The binder covers a largely helical surface of a bacterial NADH dehydrogenase, where two helical stretches and an adjoining aromatic loop present hydrophobic side chains among polar and charged ones. All structures and binding outcomes here are computer predictions, with nothing measured in the laboratory.

Target sequence: MYPDKKKELEKYIDSLPLGSDSDRNRGFLIQSLHKAQGIFGYLPEEIQLFVAQKLKLHLSEVFGVISFYSYFTTVPVGKFKINVCTGTACFVKGADSIVGEFRRFLNIEMGETTKDMKFSLGGLRCVGACSLAPVVMVNDKVYGNVTPKKVPEILEECK

Starting minibinder, 65 residues: GNHLSPRQMKRRFKELVEEVFRKKPGLSDENRELLMMFKKEVDRAPDYKRSLQYLIGMAENFLAQ

Predicted starting complex, target first:
């Protein structure tokens, strides 16, 4: 686990006016998890347990809140979320080759995140923009008419 | 308290967030974004009182700071 990031989270939680009872501390749970997800990109079990221990809450309460609110995720999500359109128009125009290039350069499969937490690779449903096919999205940025040659250029733009 | 319906609790949470914004002008950008995000999403949350209590508790803690 990333010890500098864990120290940052610990410093944040230690700054909170926690009490001796769990009711006060429960009011700090969501903001603590929000901070943790901002630091780590997701909420692995080790971080869930750390937050539970610091707030003197049961791990089951922490997981319950994470599961209840869709904002929280327990799977890694990269800083740059790359989504390749998998709709029929993009498939006909070679979206699978574009996926192959991303898999090759990033050394991950669809649905995975790189170990450095920089990139996630996934699919999009068709967005109805056939004139732009094949489409790749990186976070909010849209790339149209993408070819395999463009893949390394797209990755270079992710700073 | 215990007498609020889930819909009333969602409304109470949104009202508390607005009160935090009025009374706590020194609120950090991070905490403002946190409260805005949950204010926008709370109507999509399931109608379970226990889970909604965490949101209300969060807003109350910001008011107490």

The binder meets this surface with its second and third helices and the loop between them. Each trial makes one or more replacements in the parent sequence, meaning the best binder so far.

What happens if we change leucine 34 to glutamine and methionine 58 to arginine?

Prediction: Computed binding goes down sharply. In the parent sequence, Leu34 rests against target Gln31 and His34, and Met58 against target Ile30. The variant cannot be placed reliably, so its contacts are unknown. Making two hydrophobic contact residues polar probably weakens the interface, though neither can be blamed alone.

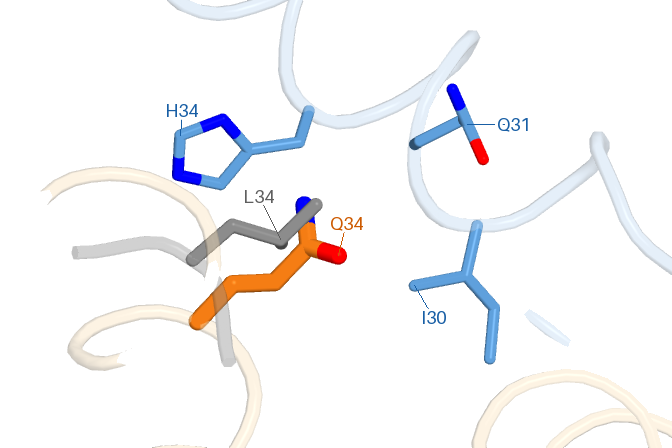
Leucine 34 to glutamine near target Ile30, Gln31 and His34, with the old side chain gray, the new one orange and target residues blue. Throughout, dashed lines are the polar contacts of just the one model drawn; a bond that most other predictions lack is treated as absent in the text.

How about leucine 34 to isoleucine with leucine 55 to methionine?

Prediction: The pair scores below the parent sequence. Binder residue 34 still meets target Gln31 and His34, and residue 55 still meets target Ile30 and Tyr69, but binder Phe62 loses touch with target Gln31. Since both replacements are hydrophobic, side-chain shape may matter too.

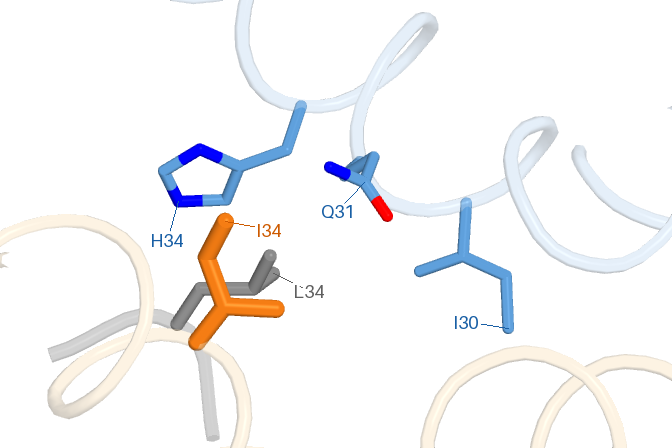
Leucine 34 to isoleucine beside target Ile30, Gln31 and His34.

What does alanine 45 to aspartate do in the binder's connecting loop?

Prediction: Computed binding is about the same, and alanine stays. Both side chains lie against target Phe68, so the position seems to accept a small charged residue without profiting from it.

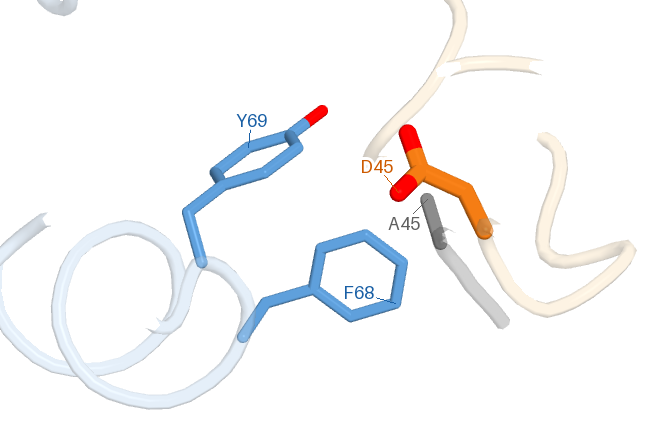
Alanine 45 to aspartate with target Phe68 and Tyr69.

And glycine 57 to aspartate, in the third helix?

Prediction: The variant scores about level with the parent sequence and is set aside. Binder Gly57 grazes target Gly27, and aspartate only brushes that residue and target Asp23 and Arg26. Binder Tyr54 loses its hydrogen bond to target Glu61, which suggests that this bond is not essential.

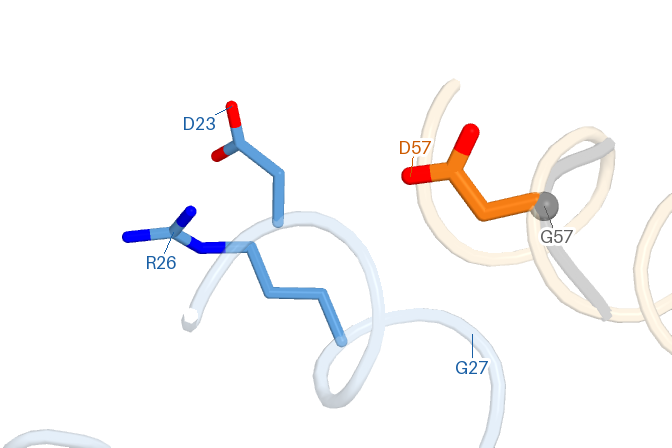
Glycine 57 to aspartate near target Asp23, Arg26 and Gly27.

What follows from tyrosine 54 to glutamine, on the same helix?

Prediction: Computed affinity falls steeply. Binder Tyr54 nestles among target Arg26, Leu29, Ile30 and Val65 and hydrogen-bonds to Glu61. With glutamine, no dependable bound arrangement emerges. Glutamine can form hydrogen bonds but lacks a broad ring, so lost packing is the likely cause.

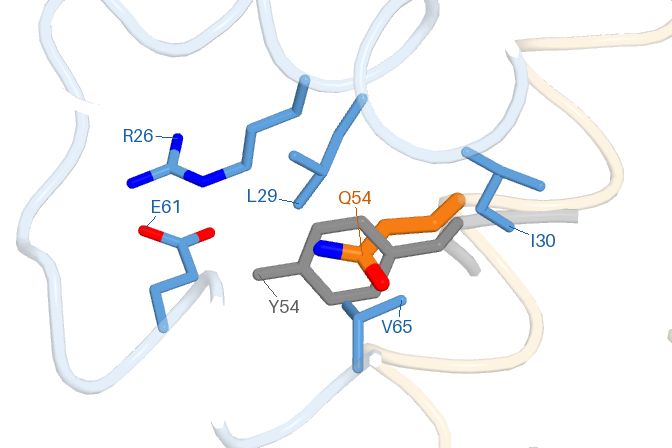
Tyrosine 54 to glutamine among target Arg26, Leu29, Ile30, Glu61 and Val65.

What if we add a hydroxyl by changing phenylalanine 62 to tyrosine?

Prediction: This is expected to reduce affinity. Binder Tyr62 keeps the ring's contact with target Gln31 and adds a hydrogen bond to it. The contacts do not explain the decline, but they show that an extra hydrogen bond need not improve a design.

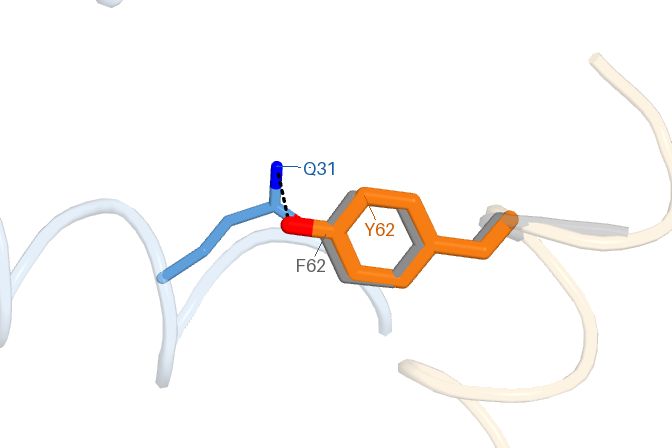
Phenylalanine 62 to tyrosine beside target Gln31.

How does the binder fare with glutamate 30 to aspartate and tyrosine 54 to phenylalanine?

Prediction: Computed binding goes down. Binder Glu30 forms a salt bridge with target Lys35, whereas the shorter Asp30 merely skims target His34. Binder Phe54 retains the tyrosine's packing partners but cannot hydrogen-bond to target Glu61. Either loss may contribute, though the Asp57 trial, which shed that hydrogen bond without evident cost, casts more suspicion on the salt bridge.

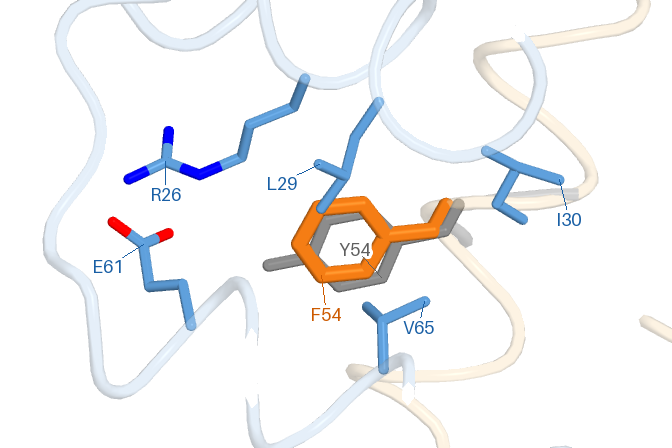
Tyrosine 54 to phenylalanine with target Arg26, Leu29, Ile30, Glu61 and Val65.

What about leucine 4 to methionine, near the binder's amino terminus?

Prediction: Computed affinity holds steady, and the parent sequence stands. Neither residue makes lasting contact with the target from this loop, which probably explains the indifference.

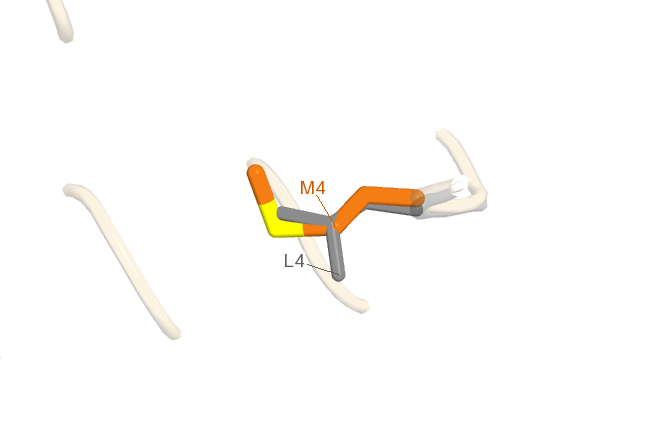
Leucine 4 to methionine, with the old binder overlaid on the new pose and no target residue near enough to draw.

Where do tyrosine 48 to tryptophan and glycine 57 to alanine take us?

Prediction: Computed binding hardly moves, so the starting design remains the parent sequence. Binder Trp48 leans on target Phe68 as tyrosine does, and Ala57, like glycine, only grazes target Gly27. The added bulk finds no new partner.

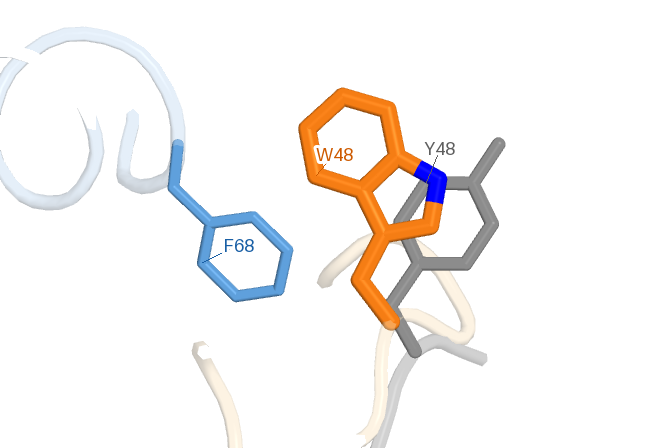
Tyrosine 48 to tryptophan beside target Phe68.

What comes of leucine 34 to methionine with phenylalanine 38 to tyrosine, both in the second helix?

Prediction: Computed affinity rises, and both replacements enter the parent sequence. Binder Met34 keeps the contacts with target Gln31 and His34. Binder Tyr38 holds on to target Ile30 and Tyr69, gives up Phe72, and gains packing and a hydrogen bond with His34. Binder Gln65 also reaches target Pro17. Pairing a hydroxyl with histidine while preserving hydrophobic contact is a plausible benefit, but the trial isolates neither replacement.

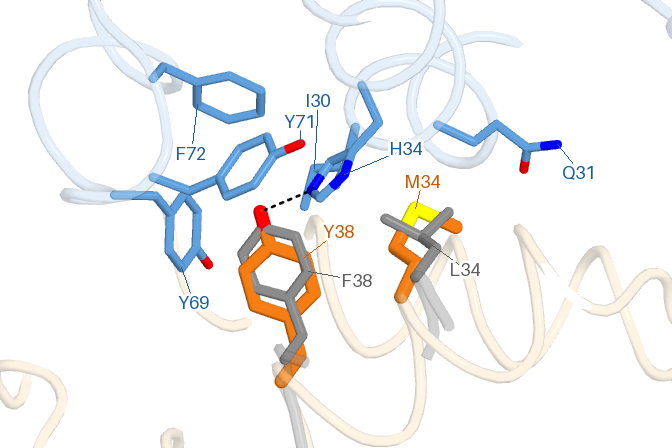
Phenylalanine 38 to tyrosine and leucine 34 to methionine with target Ile30, Gln31, His34, Tyr69, Tyr71 and Phe72.

What would you expect from tyrosine 48 to arginine?

Prediction: It scores above the parent sequence and is carried forward. Both residues contact target Phe68. Arginine can lay its positive charge against an aromatic face, which might distinguish it from tyrosine and tryptophan, although the unchanged contact cannot establish this.

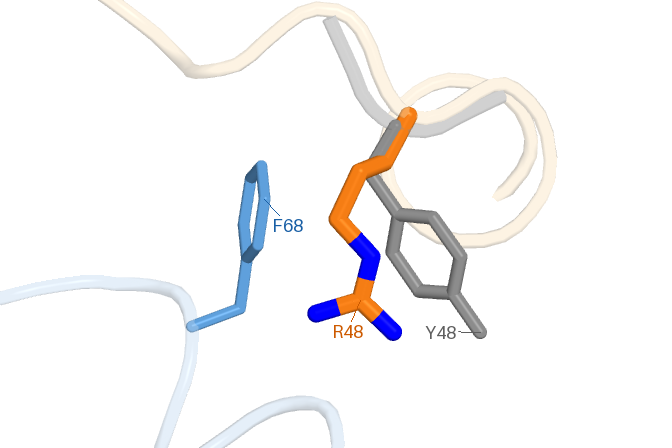
Tyrosine 48 to arginine next to target Phe68.

How does tyrosine 54 to leucine compare?

Prediction: Computed binding drops a long way. Binder Leu54 still touches target Arg26 and Val65 but loses Leu29, Ile30 and the hydrogen bond to Glu61. The salt bridge from binder Glu30 to target Lys35, absent in the current parent's model, returns without rescuing the design. Hydrophobicity alone appears insufficient without the ring's reach.

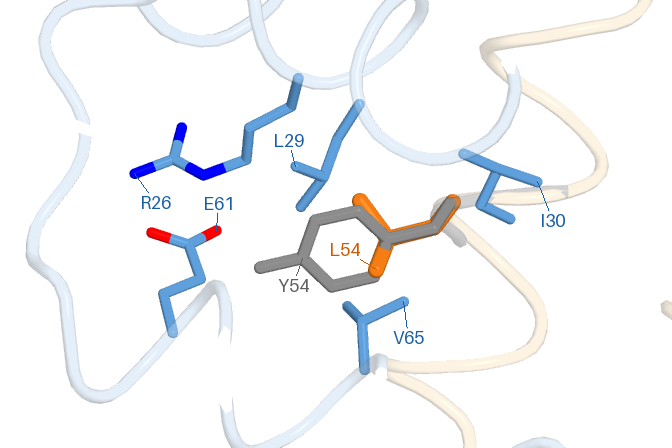
Tyrosine 54 to leucine amid target Arg26, Leu29, Ile30, Glu61 and Val65.

What is the effect of alanine 45 to valine?

Prediction: The replacement is expected to reduce affinity. Binder Val45 contacts target Tyr69 in place of Phe68, and binder Pro46 loses Phe68 as well. Since aspartate is tolerated here in the starting design, the trouble may be valine's branching close to the backbone, which could shift the loop.

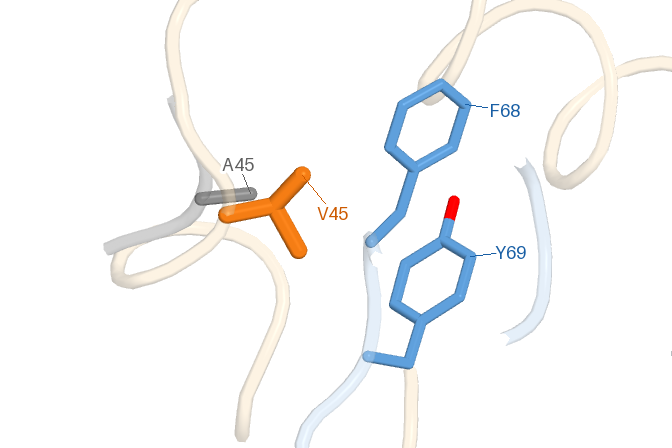
Alanine 45 to valine near target Phe68 and Tyr69.

What if we change methionine 34 to leucine and serine 51 to methionine?

Prediction: Computed binding goes up, and this becomes the parent sequence. Binder Leu34 keeps target Gln31 and His34. Binder Met51 preserves serine's contact with target Phe68 and backbone hydrogen bond to Tyr69, while extending to Gly64 and Val65. Binder Glu30 regains its salt bridge, and binder Met37 picks up target His34. The longer nonpolar side chain at 51 plausibly fills spare room, though the gain belongs to the pair.

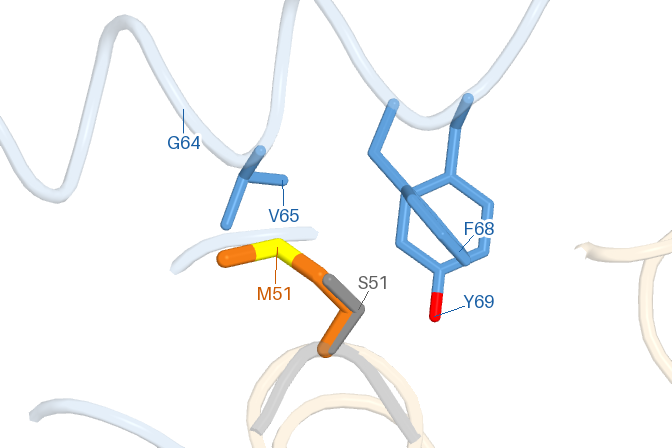
Serine 51 to methionine with target Gly64, Val65, Phe68 and Tyr69.

How do leucine 34 to tyrosine and tyrosine 54 to tryptophan perform together?

Prediction: They score far below the parent sequence. The modelled complex is too uncertain to show what becomes of binder Leu34's contacts with target Gln31 and His34, or binder Tyr54's around target Ile30 and Val65. Both replacements add bulk, so crowding at either site is possible.

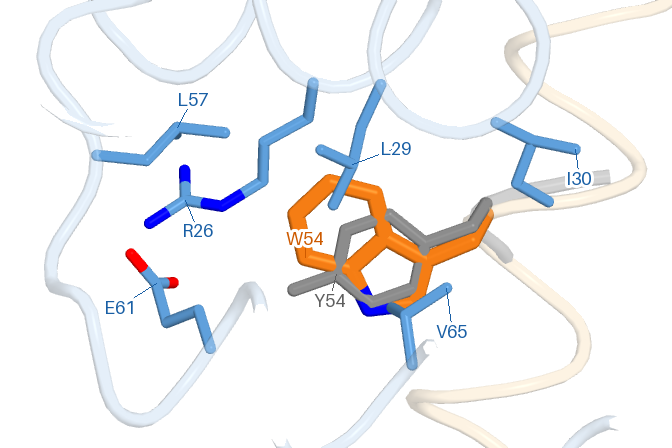
Tyrosine 54 to tryptophan among target Arg26, Leu29, Ile30, Leu57, Glu61 and Val65.

What results from glutamate 30 to aspartate with asparagine 61 to methionine?

Prediction: Computed affinity falls. Binder Asp30 loses the salt bridge to target Lys35 and finds no stable partner. Binder Met61 still lies against target Gly27 and Phe28, but lacks asparagine's hydrogen bonds to the backbone of target Arg24 and Gly27. Both polar losses may count, and their shares cannot be separated.

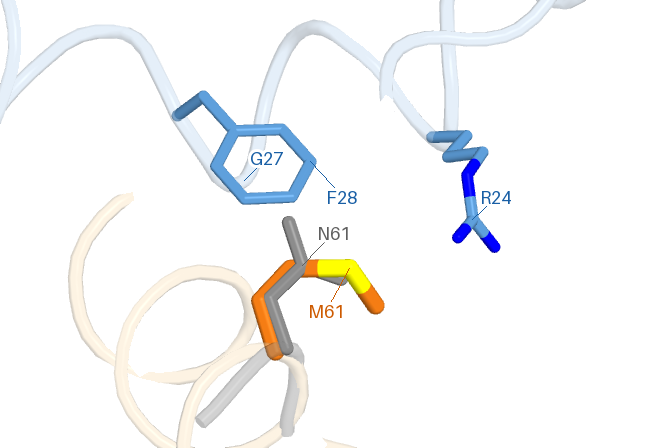
Asparagine 61 to methionine beside target Arg24, Gly27 and Phe28.

The best design overall carries phenylalanine 38 to tyrosine, tyrosine 48 to arginine and serine 51 to methionine, with leucine restored at 34. Its predicted binding is far above that of the start, and its interface is modelled with confidence.

Final sequence: GNHLSPRQMKRRFKELVEEVFRKKPGLSDENRELLMMYKKEVDRAPDRKRMLQYLIGMAENFLAQ

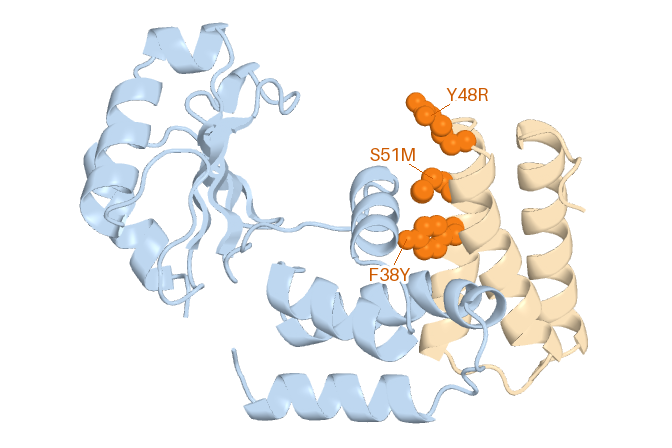
The whole final complex, with the target pale blue, the binder pale orange and side chains that differ from the start as orange spheres.

So what does this target want from a binder? The predictions favor a hydrophobic center, with binder Tyr38, Tyr54, Leu55 and Met58 around target Ile30. The clearest preference is tyrosine at 54, where glutamine and leucine are each very costly. Paired trials support leucine or methionine at binder position 34, a hydrogen-bonding ring at 38 facing target His34, and methionine at 51 reaching target Gly64 and Val65. Beside target Phe68, the predictions favor binder Arg48 and a small residue such as alanine at 45.

They also favor keeping binder Glu30 for target Lys35, Asn61 for the target backbone and Phe62 against target Gln31, although the first two are tested only in pairs. They disfavor valine at binder position 45, tyrosine at 62, polar residues at 34 and 58 together, isoleucine at 34 with methionine at 55, and bulkier aromatic residues at 34 and 54 together.